Mutating a minibinder against a muconolactone isomerase domain-containing protein

The target is a muconolactone isomerase domain-containing protein.

Target sequence: MSKFLVTVQFTWSDEMALKLEEHRTYINSLIEEQIIEHYAVSMEVQQVWITINADSKKEVEEVLSVSPLYKYWKLEVWELVLWDGLSYRLPALQLN

Starting binder sequence: SGLTLPQALRRFQRSPASKDLIRRRAEAYRTGDASPEEMAQLDREAREYLREVERIMRAVAQQ

Folding the sequences together gives this model.
């Protein structure tokens, strides 16, 4: 099990808008399974940034391919060796 | 004795049928060899998949 950063570039369209609810339901299910830990969207640059737990880059792409928005996405997948943030620290910081 | 939401989602999403759909869909995008009719069928199957995900999320939330 490894952690990956996915960077997505898209060009917004009305077709994407029609599929957004279905897409969000799928993303929420991946968050519930702790497959996705972070999901962020910038309309300023029309990008999505996703942190995903998976066994390989192939698995990352397979999982994301289920989304109805996948065909509008240009993806890059990068393996991570370090991740950190306040959400990973709160119990330990407060106990010490 | 019921499943938690993550457990129920994993059971469905890791089933042989789900894995087969995901694999076929990813392959079609990767190769670009699927016809418009084949892509339409994969899209219908993916929509049914997503409806089942929604049903699981609703059913566990109401327990």
């Amino acid at each position: 099990m490894s952690k990956f950063l996915v960077t997505v570039q898209f060009t917004w369209s009305d077709e994407m808008a029609l599929k957004l609810e279905e897409h969000r339901t799928y993303i929420n299910s991946l968050i519930e399974e702790q497959i996705i830990e972070h999901y962020a969207v910038s309309m300023e640059v029309q990008q999505v940034w996703i942190t995903i737990n998976a066994d390989s880059k192939k698995e990352v792409e397979e999982v994301l391919s289920v989304s109805p928005l996948y065909k509008y996405w240009k993806l890059e997948v990068w393996e991570l060796v370090l991740w950190d943030g306040l959400s990973y620290r709160l119990p330990a910081l407060q106990l010490n | 004795s019921g499943l938690t939401l993550p457990q129920a989602l994993r059971r469905f999403q890791r089933s042989p049928a789900s894995k087969d759909l995901i694999r076929r869909r990813a392959e079609a995008y990767r190769t670009g060899d699927a016809s418009p009719e084949e892509m339409a069928q994969l899209d219908r199957e993916a929509r049914e998949y997503l409806r089942e995900v929604e049903r699981i999320m609703r059913a566990v939330a109401q327990q």

All structures and binding effects here are computed predictions, not laboratory measurements.

The first variant applies A26S/L50F to the starting binder, the initial reference. Binder A26, in helix 2, rests against target E62, while L50, in helix 3, sits among target E22, Y26, V66 and P68. Predicted affinity falls sharply, and no reliable bound arrangement emerges. Phenylalanine may be too bulky for the space that leucine fills, but its effect cannot be separated from the serine's.

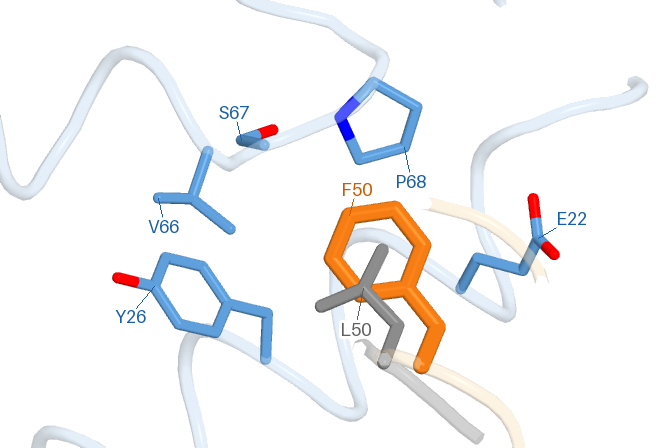
L50F, with the old side chain in gray, the new one in orange, and target E22, Y26, V66 and P68 in blue. In every panel, a dashed line is a polar contact in that particular model; the description keeps to bonds found in a majority of the models.

A26E changes only the binder alanine that touches target E62. The predicted effect is strongly negative. The binder cannot be placed with confidence, plausibly because the new carboxylate is repelled by target E62 and its neighbor E61.

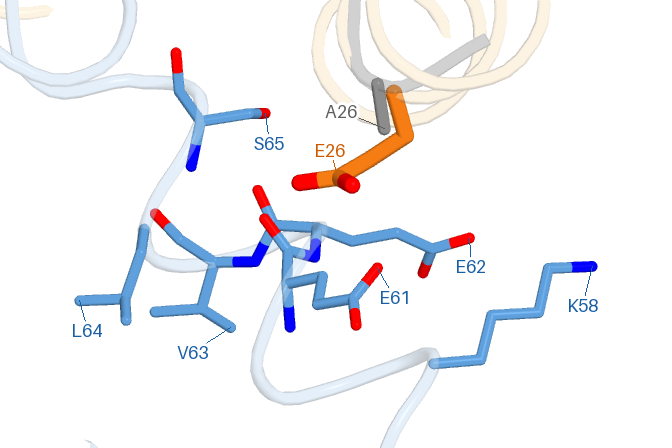
A26E overlaid on the reference pose, near target K58, E61, E62 and S65.

R10I/R25H replaces two binder arginines. R10, in helix 1, lies against target E33 and shares a backbone hydrogen bond with it; R25, in helix 2, hydrogen-bonds to the backbone of target S65. The pair is predicted to diminish binding, and the pose becomes uncertain. Losing positive charge near an acidic surface could be responsible, though neither mutation is isolated.

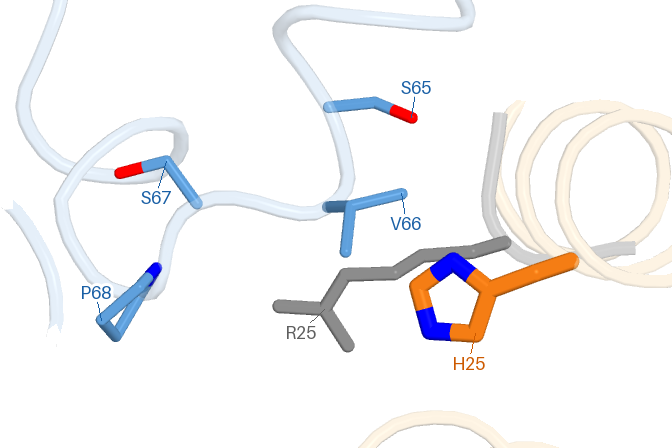
R25H beside target S65, V66, S67 and P68.

In A26K/Y29F, both mutations fall in helix 2, where binder A26 meets target E62 and binder Y29 leans on target Y70 and K71. The modelled interface deteriorates severely, leaving no dependable contacts to inspect. Lysine could in principle pair with target E62, so either it fits poorly here or the loss of the tyrosine hydroxyl outweighs any gain.

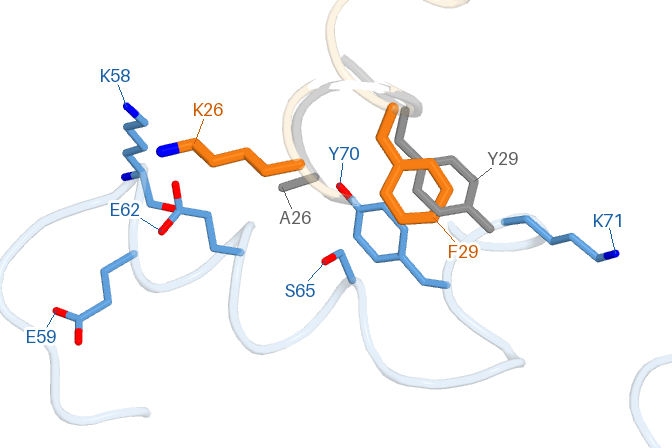
A26K/Y29F overlaid on the reference pose, with target E62, S65, Y70 and K71.

L5F puts an aromatic ring in helix 1, where the binder leucine contacts target E32. It is predicted to be very harmful. The complex has no well-defined arrangement, perhaps because a rigid ring cannot settle against the glutamate as leucine does.

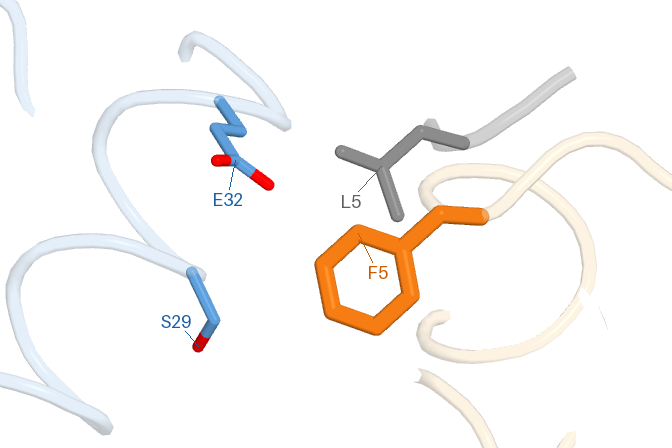
L5F next to target S29 and E32.

Q13R replaces a helix 1 glutamine that hydrogen-bonds to target S29. Predicted affinity rises substantially. In place of that bond, the arginine forms a salt bridge with target E33 and lies against target I35. Its length and charge probably let it satisfy the acidic group while covering a nonpolar neighbor. This variant becomes the reference.

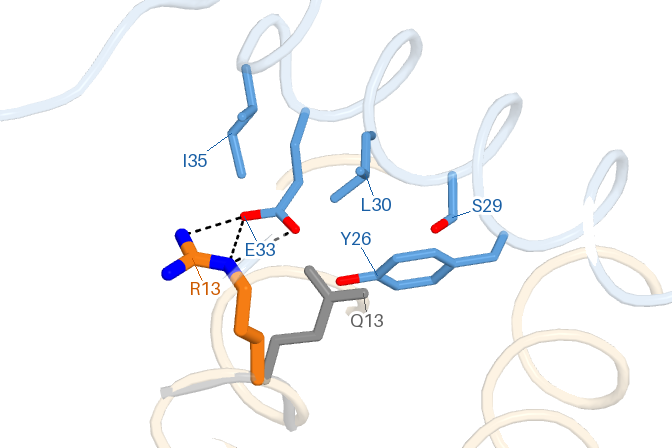
Q13R among target Y26, S29, L30, E33 and I35.

With Q13R in place, A26Y swaps the small binder residue facing target E62 for a large aromatic one. Predicted affinity is essentially unchanged, and the mutation is not kept. The tyrosine spreads across target K58, E61, E62 and S65, while binder L50 loses touch with target E22. There appears to be room for a ring here, although the loss elsewhere may offset the added contact.

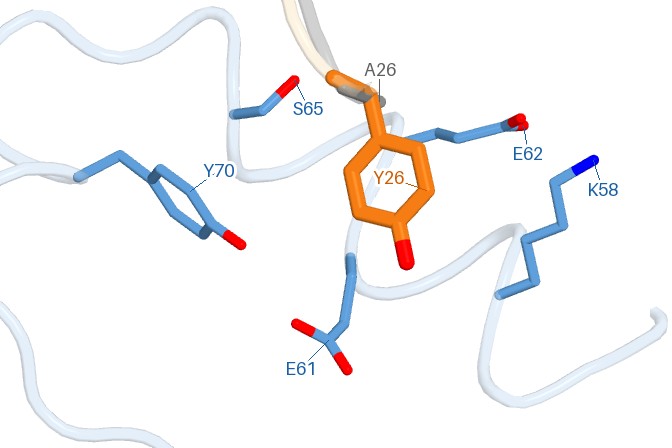
A26Y with target K58, E61, E62 and S65.

I22Y/R25F introduces two rings into helix 2. In the reference, binder I22 sits against target E62 and V66, and R25 touches target S65 and bonds to its backbone. The predicted effect is strongly negative, with no trustworthy pose. Crowding at binder position 22 and loss of the arginine's charge and hydrogen bond are both possible causes.

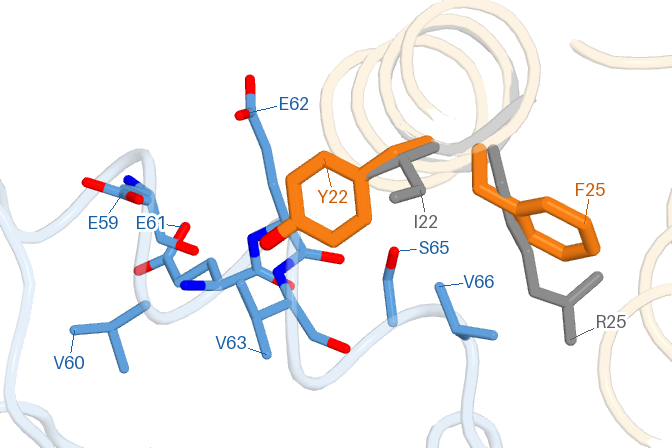
I22Y/R25F overlaid on the reference pose, near target E62, V63, S65 and V66.

L5F/L50R alters the binder leucine beside target E32 and the one surrounded by target E22, Y26, V66 and P68. Predicted affinity falls steeply, and the binder's placement is unresolved. L5F alone is already damaging in the starting design and may suffice to explain this. A long, charged arginine in a largely nonpolar patch could add to the cost.

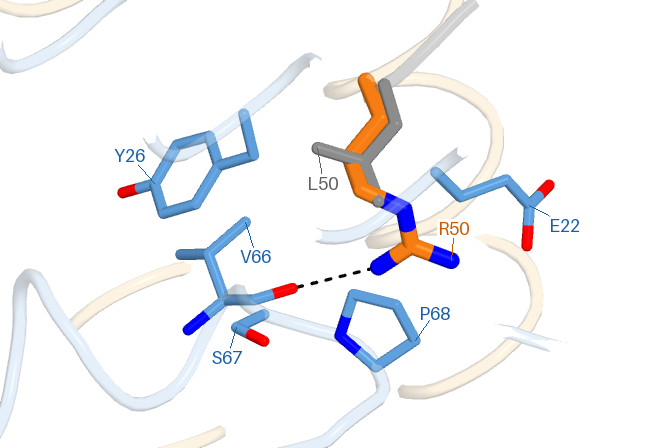
L50R facing target E22, Y26, V66 and P68.

I22K/E54F changes binder I22, which contacts target E62 and V66, and binder E54, which rests on target T25 from helix 3. The combination is predicted to diminish binding greatly. No convincing complex forms in the model. Lysine may be a poor partner for the target valine, or phenylalanine may fit badly by the threonine; this variant cannot distinguish the two.

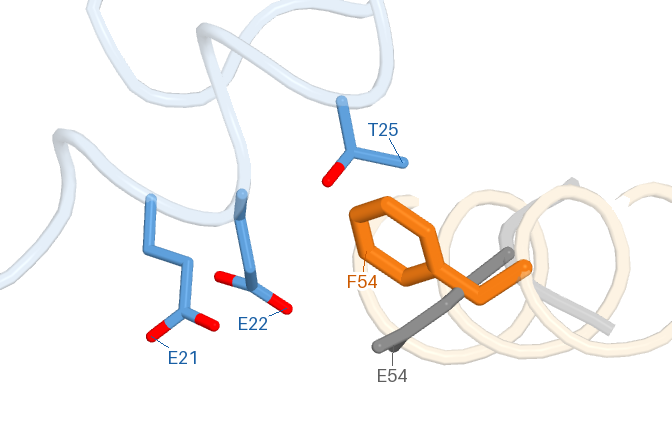
E54F overlaid on the reference pose, beside target E21, E22 and T25.

R25S shortens the binder arginine that lies along target S65 and hydrogen-bonds to its backbone. The modelled interface deteriorates. Serine keeps the backbone bond and adds another to S65, binder A26 gains a backbone hydrogen bond with that same residue, and binder Y49 reaches target Y26. However, the arginine's packing is gone, and binder L50 parts from target E22. The added bonds apparently do not make up for the lost packing and positive charge.

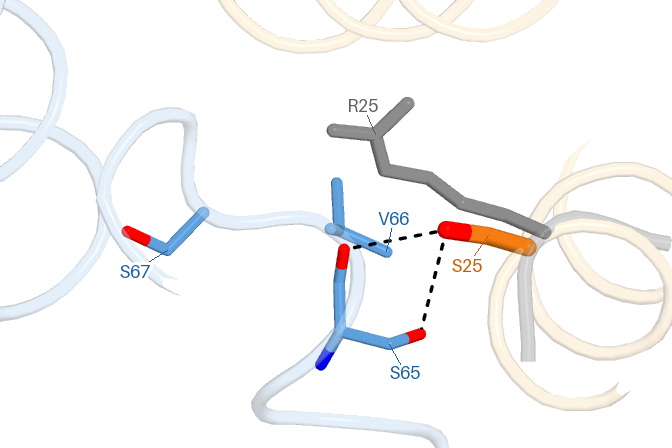
R25S alongside target S65, V66 and S67.

L50A trims the binder leucine nestled among target E22, Y26, V66 and P68 to a methyl group. The mutation is predicted to be severely harmful. Alanine only grazes target E22 and T25. Binder L9, R47 and Y49 pick up contacts with target E32, E22 and Y26, respectively, but these seem unable to compensate for an underfilled hydrophobic patch.

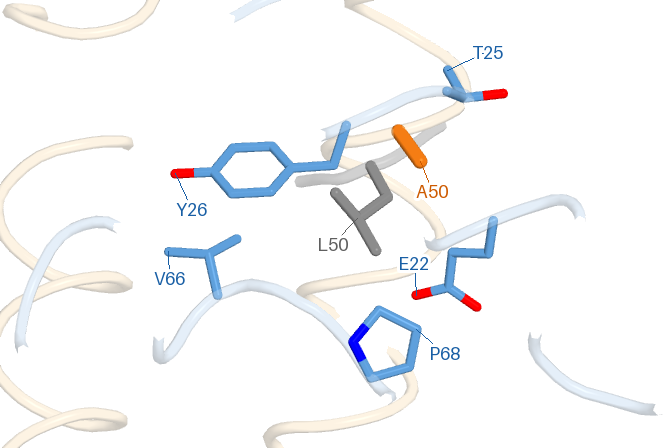
L50A with target E22, T25, Y26, V66 and P68.

Y49L exchanges the helix 3 tyrosine that covers target V66 for leucine. Predicted affinity falls. The leucine makes only glancing contact with V66, and binder L50 again loses target E22. Hydrophobic character alone seems insufficient here without the reach of the ring.

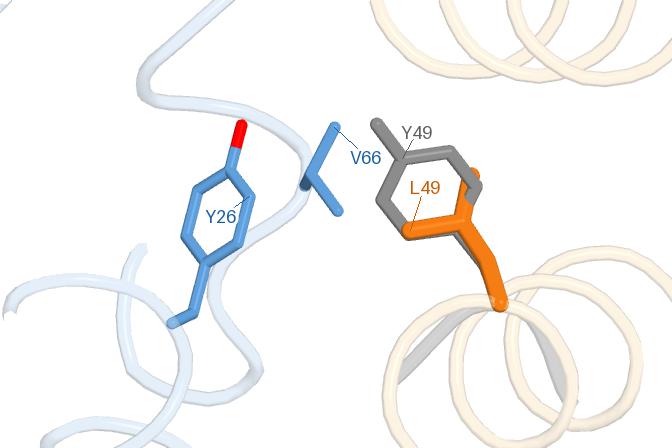
Y49L near target Y26 and V66.

A26L places a branched, nonpolar side chain where the binder alanine meets target E62. The predicted effect is negative. Leucine touches target E61 and E62, and binder R30 gains a salt bridge with E61, so the contacts do not explain the decline.

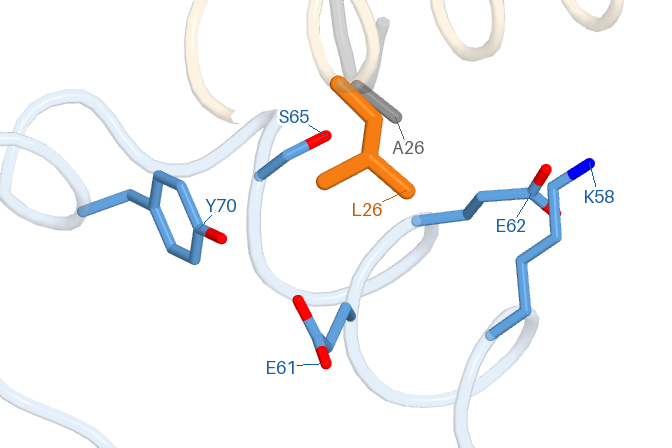
A26L opposite target K58, E61, E62 and S65.

I22M substitutes an unbranched side chain for the binder isoleucine against target E62 and V66. It is predicted to boost binding. Methionine retains both contacts and extends to target V63, while binder L9 gains contact with target E32. Its flexibility likely lets it follow the surface more closely while remaining nonpolar. The reference now carries Q13R/I22M.

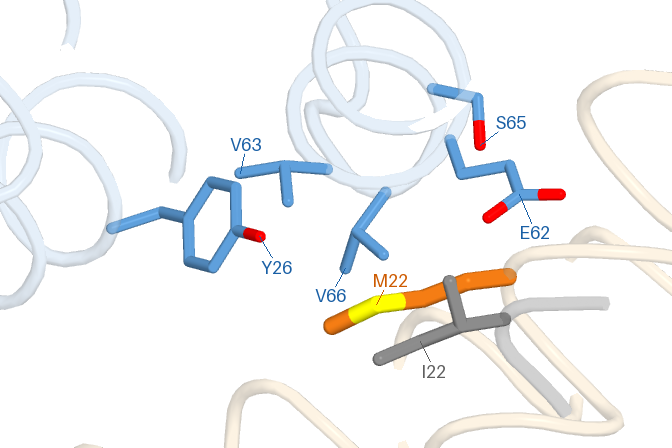
I22M among target Y26, E62, V63 and V66.

M57F replaces the helix 3 methionine lying over target N28 and S29. The change is predicted to be harmless but brings no clear benefit, so methionine stays. The ring also reaches target T25, binder R10 forms a backbone hydrogen bond with target E33, and binder Y49 meets target Y26. Binder L50 loses target V66, however, and the gains and loss may cancel.

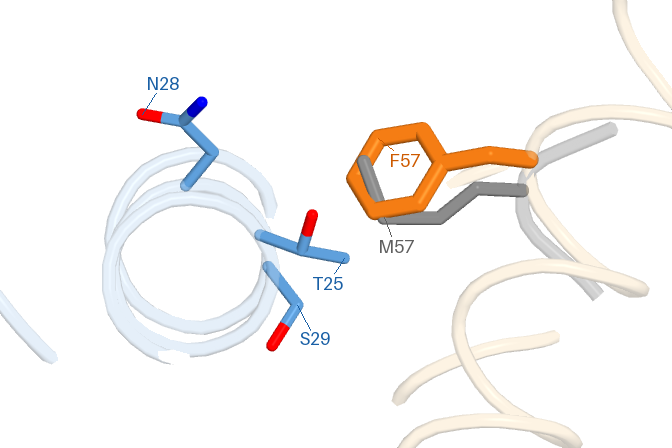
M57F beside target T25, N28 and S29.

R47H/L50V alters two residues a turn apart in helix 3. Binder R47 only brushes target E22, whereas L50 contacts target E22, Y26, V66 and P68. The modelled interface improves. Histidine sits against target E22 and hydrogen-bonds to it, and valine contacts target E22, T25 and Y26, giving up V66 and P68. Binder R10 and Y49 also gain contact with target E33 and Y26, respectively. The shorter pair may let the helix settle more snugly, though neither mutation can be credited alone. Both join the reference.

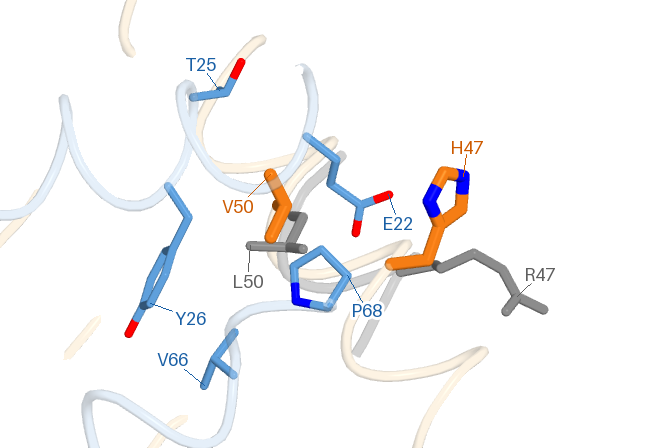
R47H/L50V with target E22, T25, Y26, V66 and P68.

A46H enlarges a helix 3 alanine that lies just within reach of target E22 and V66. Predicted affinity falls sharply, and the binder has no reliable placement. The alanine's light contact may reflect a gap too narrow for an imidazole ring, so sparse contact need not mean spare room. The reference keeps A46.

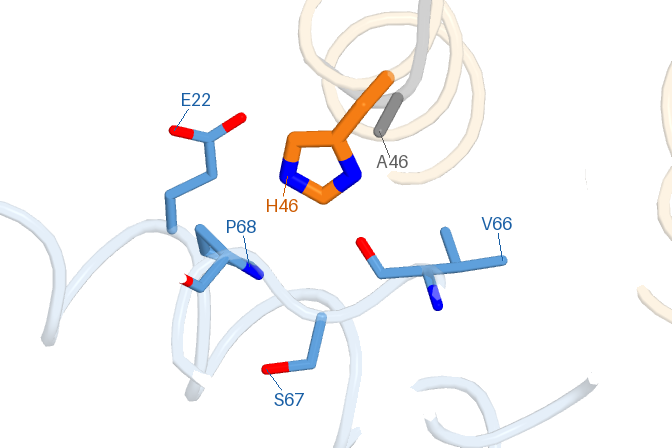
A46H near target E22, V66, S67 and P68.

The best design overall carries Q13R/I22M/R47H/L50V. Its interface is modelled with confidence, and it is predicted to bind far better than the starting binder.

Final binder sequence: SGLTLPQALRRFRRSPASKDLMRRRAEAYRTGDASPEEMAQLDREAHEYVREVERIMRAVAQQ

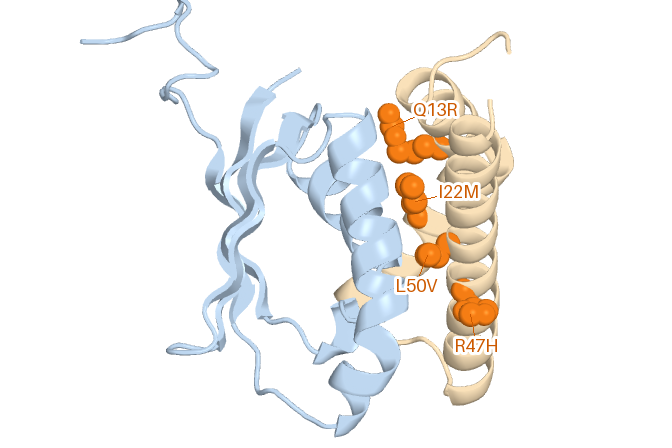
The whole final complex, with the target in pale blue, the binder in pale orange and the Q13R/I22M/R47H/L50V side chains as orange spheres.

Against this target, the predictions favor well-placed positive charge and closely fitted nonpolar side chains. In binder helix 1, they favor arginine at position 13 to pair with target E33 and cover I35, supported by binder L5, L9 and R10. In helix 2, they prefer flexible methionine at position 22 against target E62, V63 and V66, and arginine at position 25 along target S65, with binder Y29 retained against target Y70 and K71. In helix 3, they favor tyrosine at position 49 over target Y26 and V66, and histidine at 47 bonding to target E22 together with valine at 50.

Tyrosine at binder position 26 and phenylalanine at 57 are tolerated without predicted gain. The predictions argue against glutamate or leucine at binder position 26, phenylalanine at 5 and histidine at 46, and against shortening position 25 to serine, 49 to leucine or 50 to alanine. Large residues at 50 and tyrosine or lysine at 22 also look risky, although that evidence comes only from paired mutations.